A Minibinder Against the RecX Regulatory Protein of Spirochaetota

Target, regulatory protein RecX from Spirochaetota, possibly one domain of it: MKIISIIPLKRGYSTIMDENGSMYRLSNKVISENNIDIGEIDRDIFLNIYHKAREKELLVLTSHYIERKERSEKQLTAYLLRKGFDHEEIKGILSKLKEKKFVDDDRYIREFIDHYKNTKLCSRFFTEQKILEKVGREKKDLCRQLIEENYSEDEELDVAKKLIEKKEITEVEEIHKMLASKGFSFKTIISITKNSKSNDYFV
Starting binder, a minibinder of 71 residues: DERRRLMYKLMQIFIFLYELPDENDPEVKILRRILDVVIDAFNAGDSNAKVYVDNLQELVDRFKEERERRR

Predicted complex (target, then binder):
Amino acid sequence: MKIISIIPLKRGYSTIMDENGSMYRLSNKVISENNIDIGEIDRDIFLNIYHKAREKELLVLTSHYIERKERSEKQLTAYLLRKGFDHEEIKGILSKLKEKKFVDDDRYIREFIDHYKNTKLCSRFFTEQKILEKVGREKKDLCRQLIEENYSEDEELDVAKKLIEKKEITEVEEIHKMLASKGFSFKTIISITKNSKSNDYFV
Amino acid sequence: DERRRLMYKLMQIFIFLYELPDENDPEVKILRRILDVVIDAFNAGDSNAKVYVDNLQELVDRFKEERERRR
């Protein structure tokens, strides 16, 4: 291929144009390090440099994004699409990141459950729905499995008790209504209201 | 937090080692193997993971310095 122009862009990038009008955005550092200049270059050599440079840029952006916060695969994919990478580029890198557990939806879901159970005081059902928003509905079976392993029905009962105490609700009808509206299981609601004798804290 | 900082360091080392053009270099192969062992220990929750990561970072920093001098 023949490179006919190298045009500077913002933030240390340039556009390289070949004789066929194809355009390739590369950092000035990559251009300098690989001695890319106007003139003839082997097409396979140039494309290898270009694709490797895009892969590195994608990995560097990913490293900064996951350093700030735990991220799901869905969140990372959406971020990288906004940065101008295509699905095939992202899919290839995501495979590598998952192999090393730099991105891990199992870990993401476990940490999400812990936070929603212990801090947000959410029901098992609403916790599951919130997770599916973050990881995608194709992860439904994994999410269900991890809920069963890390958020038991007995734990949901304890969460409901903490929520009632925090809200300072004592009327049995209002307790039932609040828990039902927040997606607590029928078993949980019955267990709390079943102890509604006159001297019980949760009438 | 500390775990996320360690993971970030490991990812930076991974990016550096796996983008090198000399994938058949014995020194690069050894460093990549050490990286994989440290990643496995970190993912397993090994209480010494920080020490392993810091030691690996030192080895990689020395390798970078030596590589720069040979240029």

The binder sits on a helical face of the target. Greasy target residues L59, I66, L97 and F102 lie there among charged ones: lysines K52, K56, K96, K100 and K101, and acids E55, E67 and E70. The binder's first helix supplies most of the contacts. Its second helix adds D36, which pairs with target K100, I39, which rests on the same lysine, and N43, whose side chain hydrogen-bonds to the backbone of K100. Every structure and every effect on binding described here is computed, the latter from how a structure prediction model rates the interface; nothing is measured. The first reference is the starting binder, and a variant replaces it only when it is predicted to bind better.

Problem 1. Three substitutions enter together: Y8→W, L10→A and I39→A. In the reference, Y8 lies against target S63, H64 and E67 and hydrogen-bonds to H64. L10 rests on target F102, and I39 on target K100. What happens to binding?

Solution. Predicted affinity is lower, so the reference stays. W8 still touches S63 and E67 but loses H64, while A10 and A39 hardly reach F102 and K100. Alanine's small size probably costs contact at both places, though the three effects can't be separated.

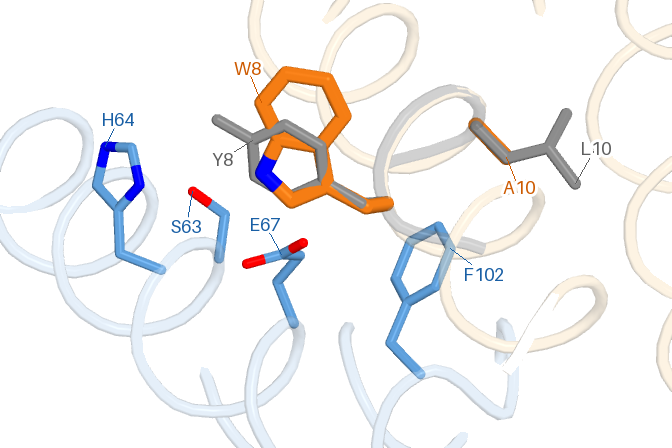
Close-up of Y8→W and L10→A near target S63, H64, E67 and F102, with old side chains gray, new ones orange and target residues blue. Only one of the repeated predictions is pictured each time, with dashes for its possible hydrogen bonds; the text counts only contacts that most of the models share.

Problem 2. Take M11→Q with I39→E. M11 sits in the middle of the first helix's contacts, against target T62, S63, I66 and F102; I39 covers target K100. Does a polar residue at 11 and an acid at 39 help?

Solution. Predicted binding is far weaker, and the reference is kept. The model no longer places the binder with confidence, so new contacts can't be read. A likely factor is the polar Q11 facing greasy I66 and F102; E39 is not tested alone.

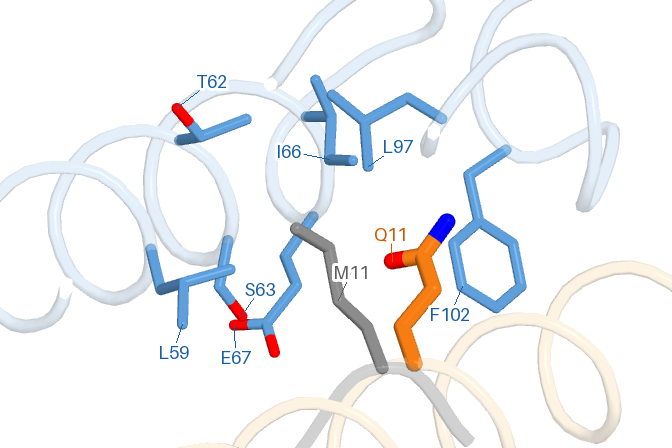
Close-up of M11→Q near target L59, T62, S63, I66, E67, L97 and F102.

Problem 3. The next variant carries Y8→H, F14→V and D36→Y. Y8 has the contacts described above, F14 lies on target K100 and F102, and D36 forms a salt bridge with K100. What does the trio do?

Solution. The variant falls far behind in predicted affinity and is dropped. Its pose is again too uncertain to interpret. Loss of the negative charge opposite K100 and of bulk at 14 may both contribute, but nothing here isolates either.

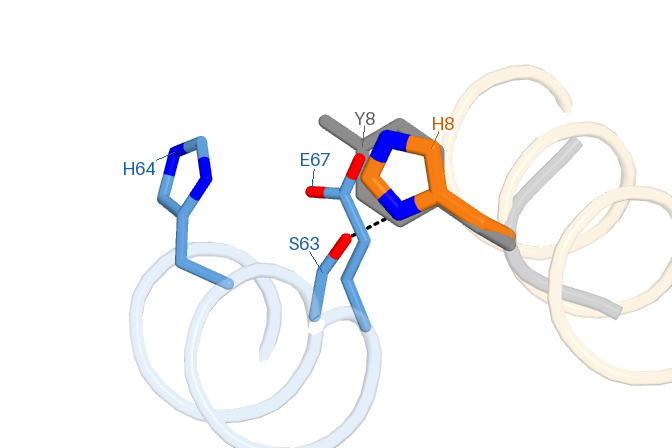
Close-up of Y8→H near target S63, H64 and E67.

Problem 4. Now M7→R joins M11→F. M7 touches only target F102, and M11 spans T62, S63, I66 and F102. Target E70 and R107 carry opposite charges near position 7. Which way does binding go?

Solution. Predicted affinity is higher, and both substitutions are carried into the new reference. R7 pairs with E70 and lies along F102 and R107, despite its like charge to R107. F11 keeps every contact of M11 and adds target L59 and L97. The larger aromatic ring plausibly covers more greasy surface, but the gain belongs to the pair.

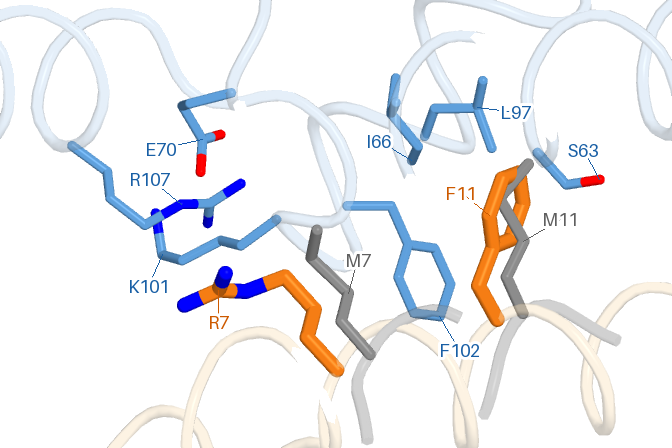
Close-up of M7→R and M11→F near target S63, I66, E70, L97, K101, F102 and R107.

Problem 5. Consider Y8→L with N43→Q. In the reference, Y8 touches target S63 and E67 and now hydrogen-bonds to E67. N43 bonds to the backbone of K100 and rests on K101. Can both be replaced?

Solution. Not without cost: predicted binding is weaker, and the reference stands. L8 gains target I66 but loses S63 and the hydrogen bond, which leucine's side chain can't make. Q43 keeps the listed contacts of N43, so the contacts point more toward position 8, without proving it.

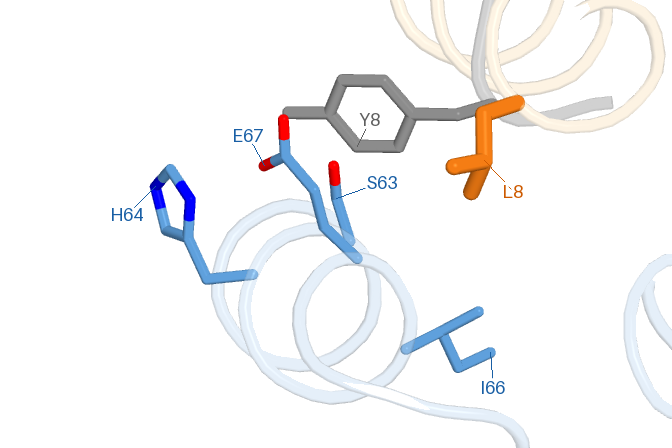
Close-up of Y8→L near target S63, H64, I66 and E67.

Problem 6. F11→Q, F14→Y and Y18→N come together. F11 covers target L59, T62, S63, I66, L97 and F102. F14 rests on F102. Y18 hydrogen-bonds to target E55 and K96 and lies against L59 and K96. What is the result?

Solution. Predicted affinity drops a long way, and none of the three is kept. Q11 holds only S63 and F102, and N18 only its bond to E55. Y14 actually gains L59 and K100. The likely loss is greasy cover at 11, with the smaller N18 perhaps adding to it.

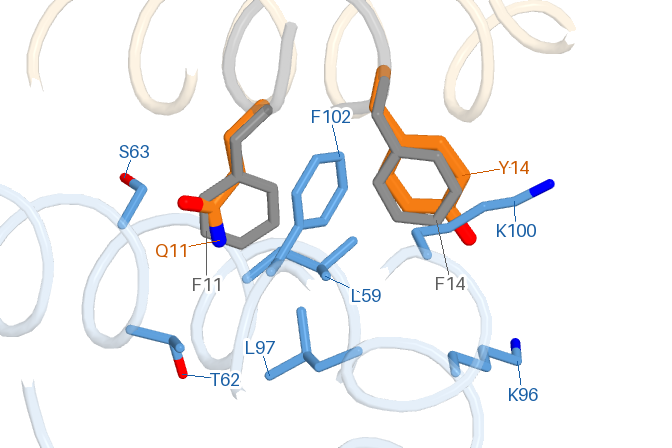
Close-up of F11→Q and F14→Y near target L59, T62, S63, K96, L97, K100 and F102.

Problem 7. R7→K retains a positive charge, while I15→K places one where a greasy side chain lies on target L59. R7 pairs with E70 and touches F102 and R107. How does the variant compare?

Solution. It is predicted to bind far more weakly, so the reference is unchanged. No reliable pose remains to show where either lysine goes. A charge at 15 probably suits L59 poorly; whether K7 is harmful by itself remains open.

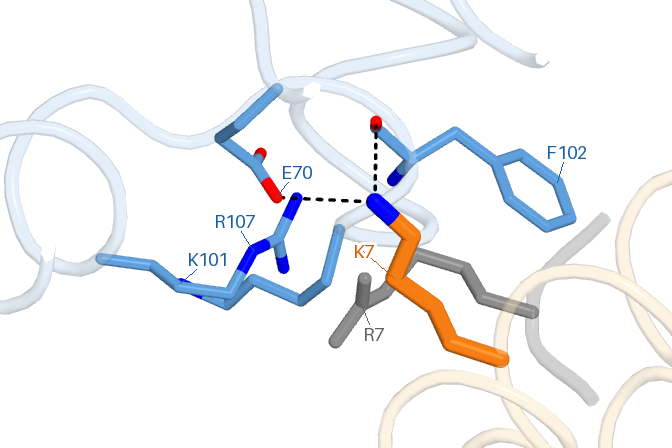
Close-up of R7→K near target E70, K101, F102 and R107.

Problem 8. This variant has F11→V, F14→Y and D36→Y. F11 still spans six target residues from L59 to F102, F14 touches F102, and D36 pairs with K100. Does more aromatic character at 14 and 36 make up for a smaller residue at 11?

Solution. Predicted binding is much weaker, and the reference remains. V11 reaches only S63 and F102. Y14 and Y36 both touch K100, but the salt bridge is gone and I39 loses its contact with that lysine. Reduced size at 11 and lost charge at 36 are both plausible causes.

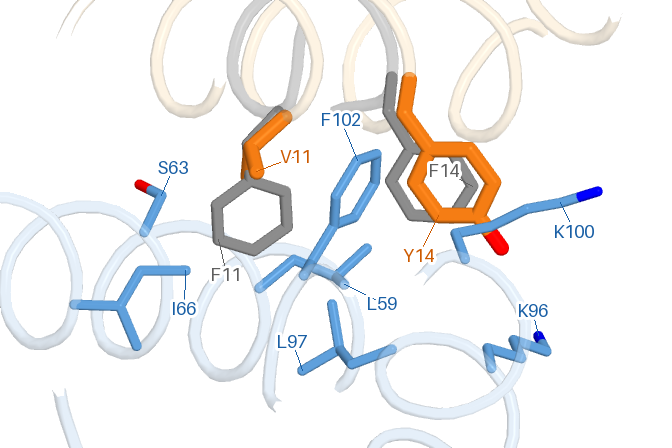
Close-up of F11→V and F14→Y near target L59, S63, I66, K96, L97, K100 and F102.

Problem 9. L10→I and F11→M are milder exchanges, each greasy for greasy. L10 rests on target F102, and F11 has the broad contacts already given. What changes?

Solution. Predicted affinity is about the same, so the reference is retained. I10 still touches F102. M11 gives up L59 and L97 but keeps T62, S63, I66 and F102. Long, flexible methionine seems a workable stand-in for phenylalanine here, although an offsetting effect from I10 can't be excluded.

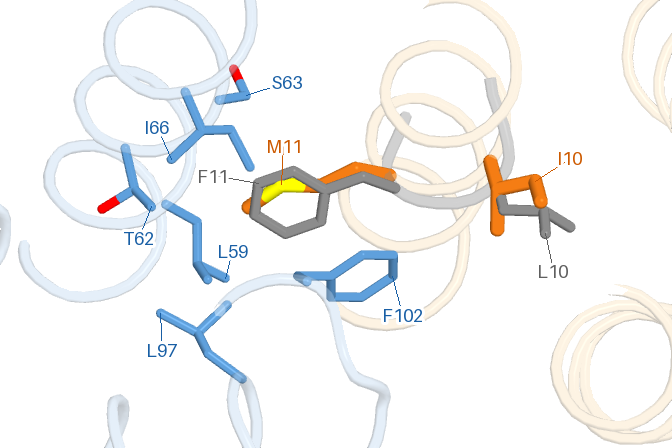
Close-up of L10→I and F11→M near target L59, T62, S63, I66, L97 and F102.

Problem 10. Y18→H and P21→R alter the far end of the first helix and the loop after it. Y18 bonds to target E55 and K96 and touches L59 and K96. P21 has no steady target contact. What follows?

Solution. Predicted binding is far stronger, and both substitutions join the reference. H18 keeps its bond to E55 and its contact with K96. R21 forms a salt bridge with E55, and neighboring D22 now forms one with target K52. Opposite charges probably help, but the share owed to H18 is unknown.

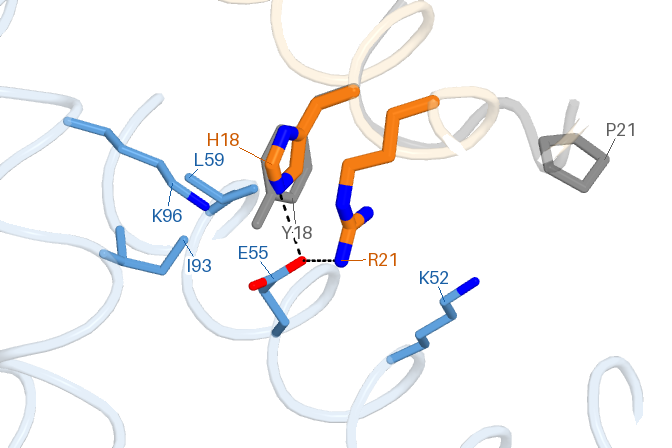
Close-up of Y18→H and P21→R near target K52, E55, L59, I93 and K96.

Problem 11. F11→T is paired with Q12→R. F11 covers the greasy patch, and Q12 hydrogen-bonds to target S63. Could a new charge at 12 offset a small residue at 11?

Solution. It does not: predicted affinity is far lower, and the reference holds. R12 gains a salt bridge with target E67, yet T11 touches only F102. The D22 pairing with K52 also disappears. Lost greasy cover at 11 is the likeliest reason, though R12 also gives up the S63 bond.

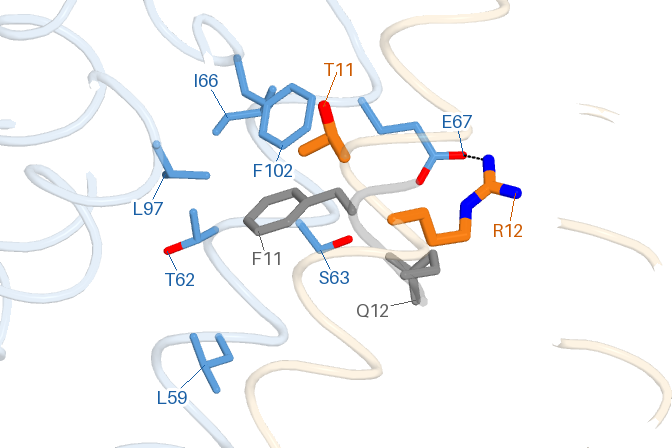
Close-up of F11→T and Q12→R near target L59, T62, S63, I66, E67, L97 and F102.

Problem 12. R7→L removes a charge and I15→V trims a side chain. R7 pairs with target E70 and touches F102 and R107; I15 lies on L59 and V60. What is the effect?

Solution. The variant is predicted to bind much less strongly and goes no further. L7 keeps F102 alone, and V15 keeps L59 but not V60. The lost charge opposite E70 and the smaller residue at 15 both fit the result, and they can't be told apart.

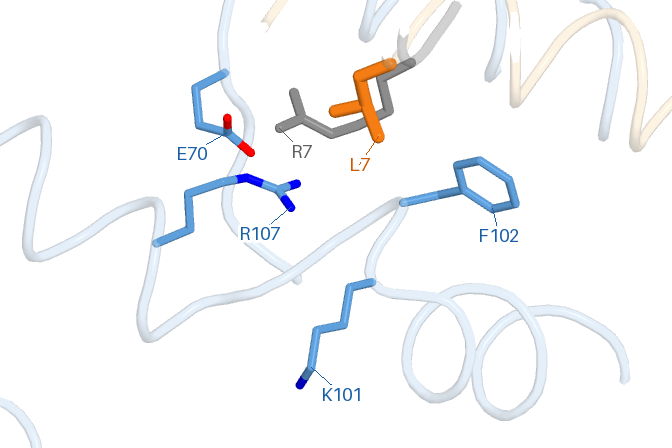
Close-up of R7→L near target E70, K101, F102 and R107.

Problem 13. Three substitutions arrive at once: Y8→M, I30→R and L35→F. Y8 touches target S63 and E67, while I30 and L35 have no steady target contact. Where does this lead?

Solution. Predicted affinity is higher, and all three enter the reference. M8 touches S63, I66 and E67, and F35 now reaches F102. R30 still touches nothing on the target. R4 also gains a salt bridge with E70. Added greasy contact at 8 and 35 may explain the gain, but the three are not separated.

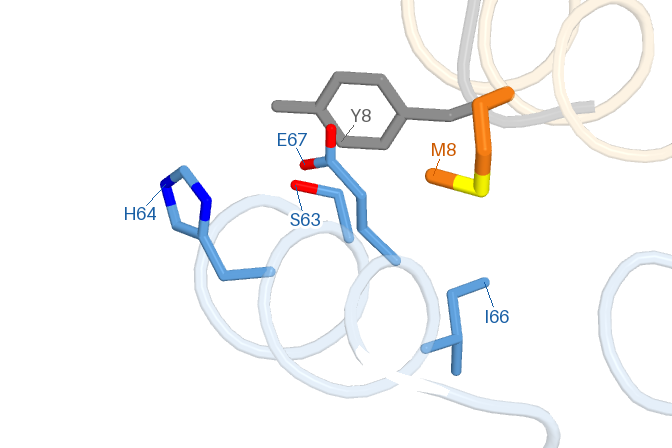
Close-up of Y8→M near target S63, H64, I66 and E67.

Problem 14. D22→Q removes a charge that pairs with target K52. N43→E adds one where N43 bonds to the backbone of K100 and touches K101. Is the exchange even?

Solution. No, predicted binding is weaker and the reference stays. Q22 has no steady target contact. E43 rests on K101 but loses the backbone bond, and no salt bridge appears. The missing D22–K52 charge pair is a reasonable part of the explanation.

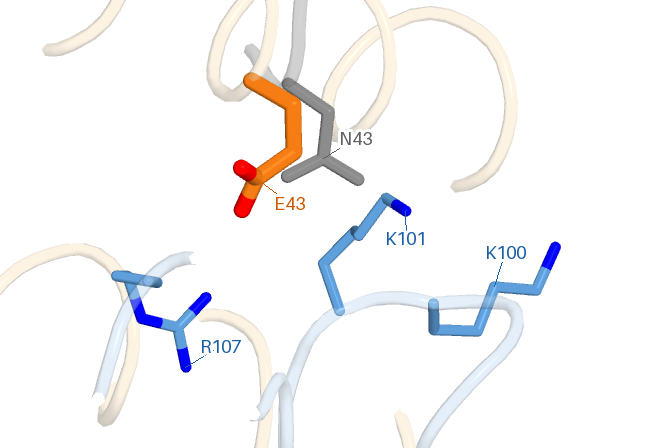
Close-up of N43→E near target K100, K101 and R107.

Problem 15. F14→L exchanges an aromatic residue for a smaller greasy one, and R21→Y removes the salt bridge with target E55. F14 rests on F102. How does this variant fare?

Solution. Its predicted affinity is lower, so neither substitution is adopted. L14 still touches F102, but Y21 hardly meets K52, and D22 loses its own pairing with K52. Since position 14 keeps its contact, the lost charge pairs in the loop look the likelier cause.

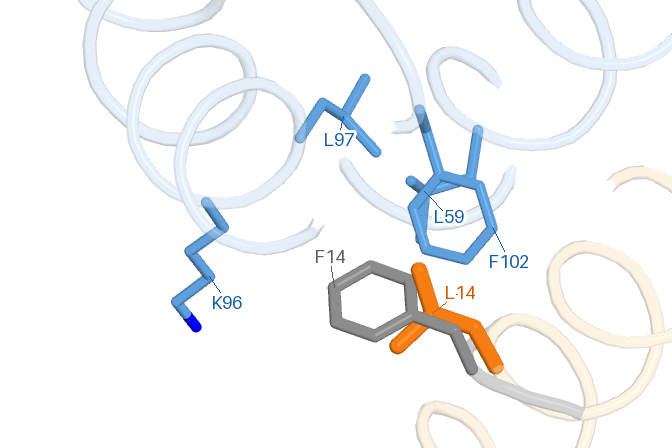
Close-up of F14→L near target L59, K96, L97 and F102.

Problem 16. E19→L and N43→H are tested together. E19 touches target K56 and forms a salt bridge with it; N43 has its usual contacts with K100 and K101. Does the interface need these exact residues?

Solution. Predicted binding is essentially unchanged, and the reference is kept. L19 trades the salt bridge for contact with L59 while still touching K56. H43 preserves both contacts of N43. Greasy contact may compensate for the lost charge at 19.

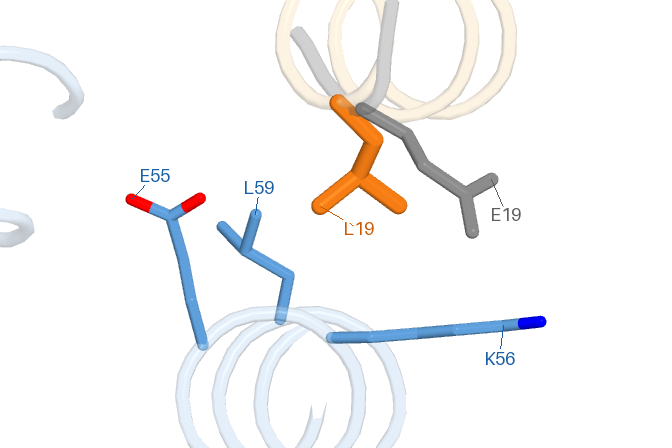
Close-up of E19→L near target E55, K56 and L59.

Problem 17. R7→N, F11→L and Q12→E change three first-helix positions. R7 lies on target F102 and R107, F11 covers its six residues, and Q12 bonds to S63. What is the outcome?

Solution. Predicted affinity is far lower, and the reference survives. N7 hardly meets F102, L11 loses L59, T62 and L97, and E12 has no steady target contact. R4 also loses its salt bridge with E70. Reduced reach at 7 and 11 is a plausible cause, with no single substitution to blame.

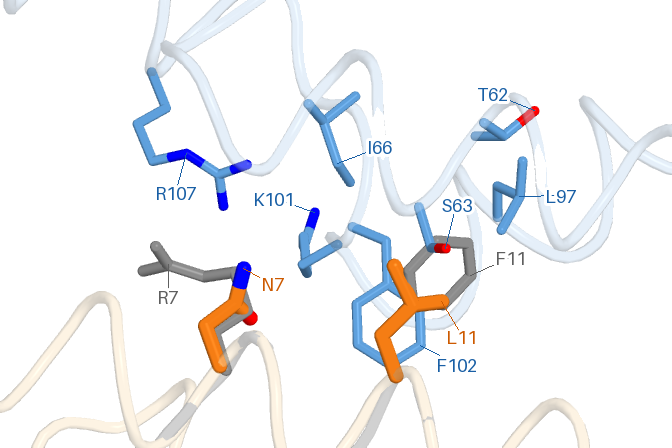
Close-up of R7→N and F11→L near target T62, S63, I66, L97, K101, F102 and R107.

The best design overall is therefore the reference set in Problem 13. It carries M7→R, Y8→M, M11→F, Y18→H, P21→R, I30→R and L35→F, and its predicted binding is far stronger than the starting binder's.

Final binder: DERRRLRMKLFQIFIFLHELRDENDPEVKRLRRIFDVVIDAFNAGDSNAKVYVDNLQELVDRFKEERERRR

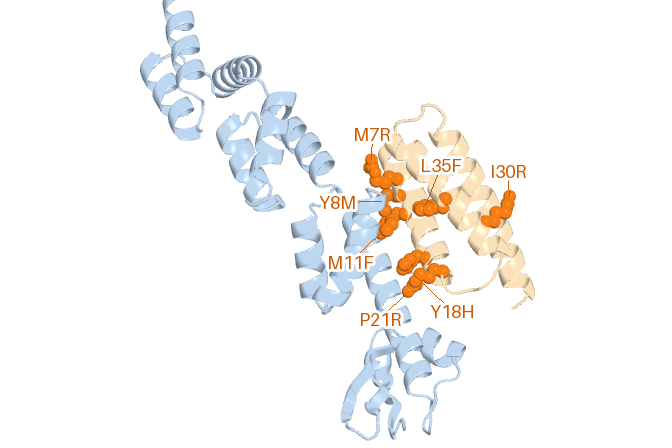
The whole final complex, target pale blue and binder pale orange, with side chains that differ from the start as orange spheres.

What does this target want from a binder? The predictions favor a long greasy side chain at binder position 11, over target L59, I66, L97 and F102. Phenylalanine and methionine both serve there, while every variant with Q, V, T or L fares far worse, always alongside other changes. Greasy residues also suit 10, 14 and 15: isoleucine is tolerated at 10, whereas lysine or valine at 15 appears only in much weaker variants. At 8, methionine belongs to a gain and leucine to a loss, so greasiness alone doesn't settle the choice.

Around this core, the predictions favor matched charges: R21 facing target E55, D22 facing K52 and D36 facing K100. R7 lies near both E70 and R107, and all variants replacing it do far worse, but never with that change alone. Position 19 accepts glutamate or leucine, and 43 seems to accept asparagine or histidine. What to avoid is a small or polar residue at 11, and probably the loss of the acids at 22 and 36. Contact counts alone are a poor guide, since tyrosine at 14 gains contacts in variants that are still predicted to bind far more weakly.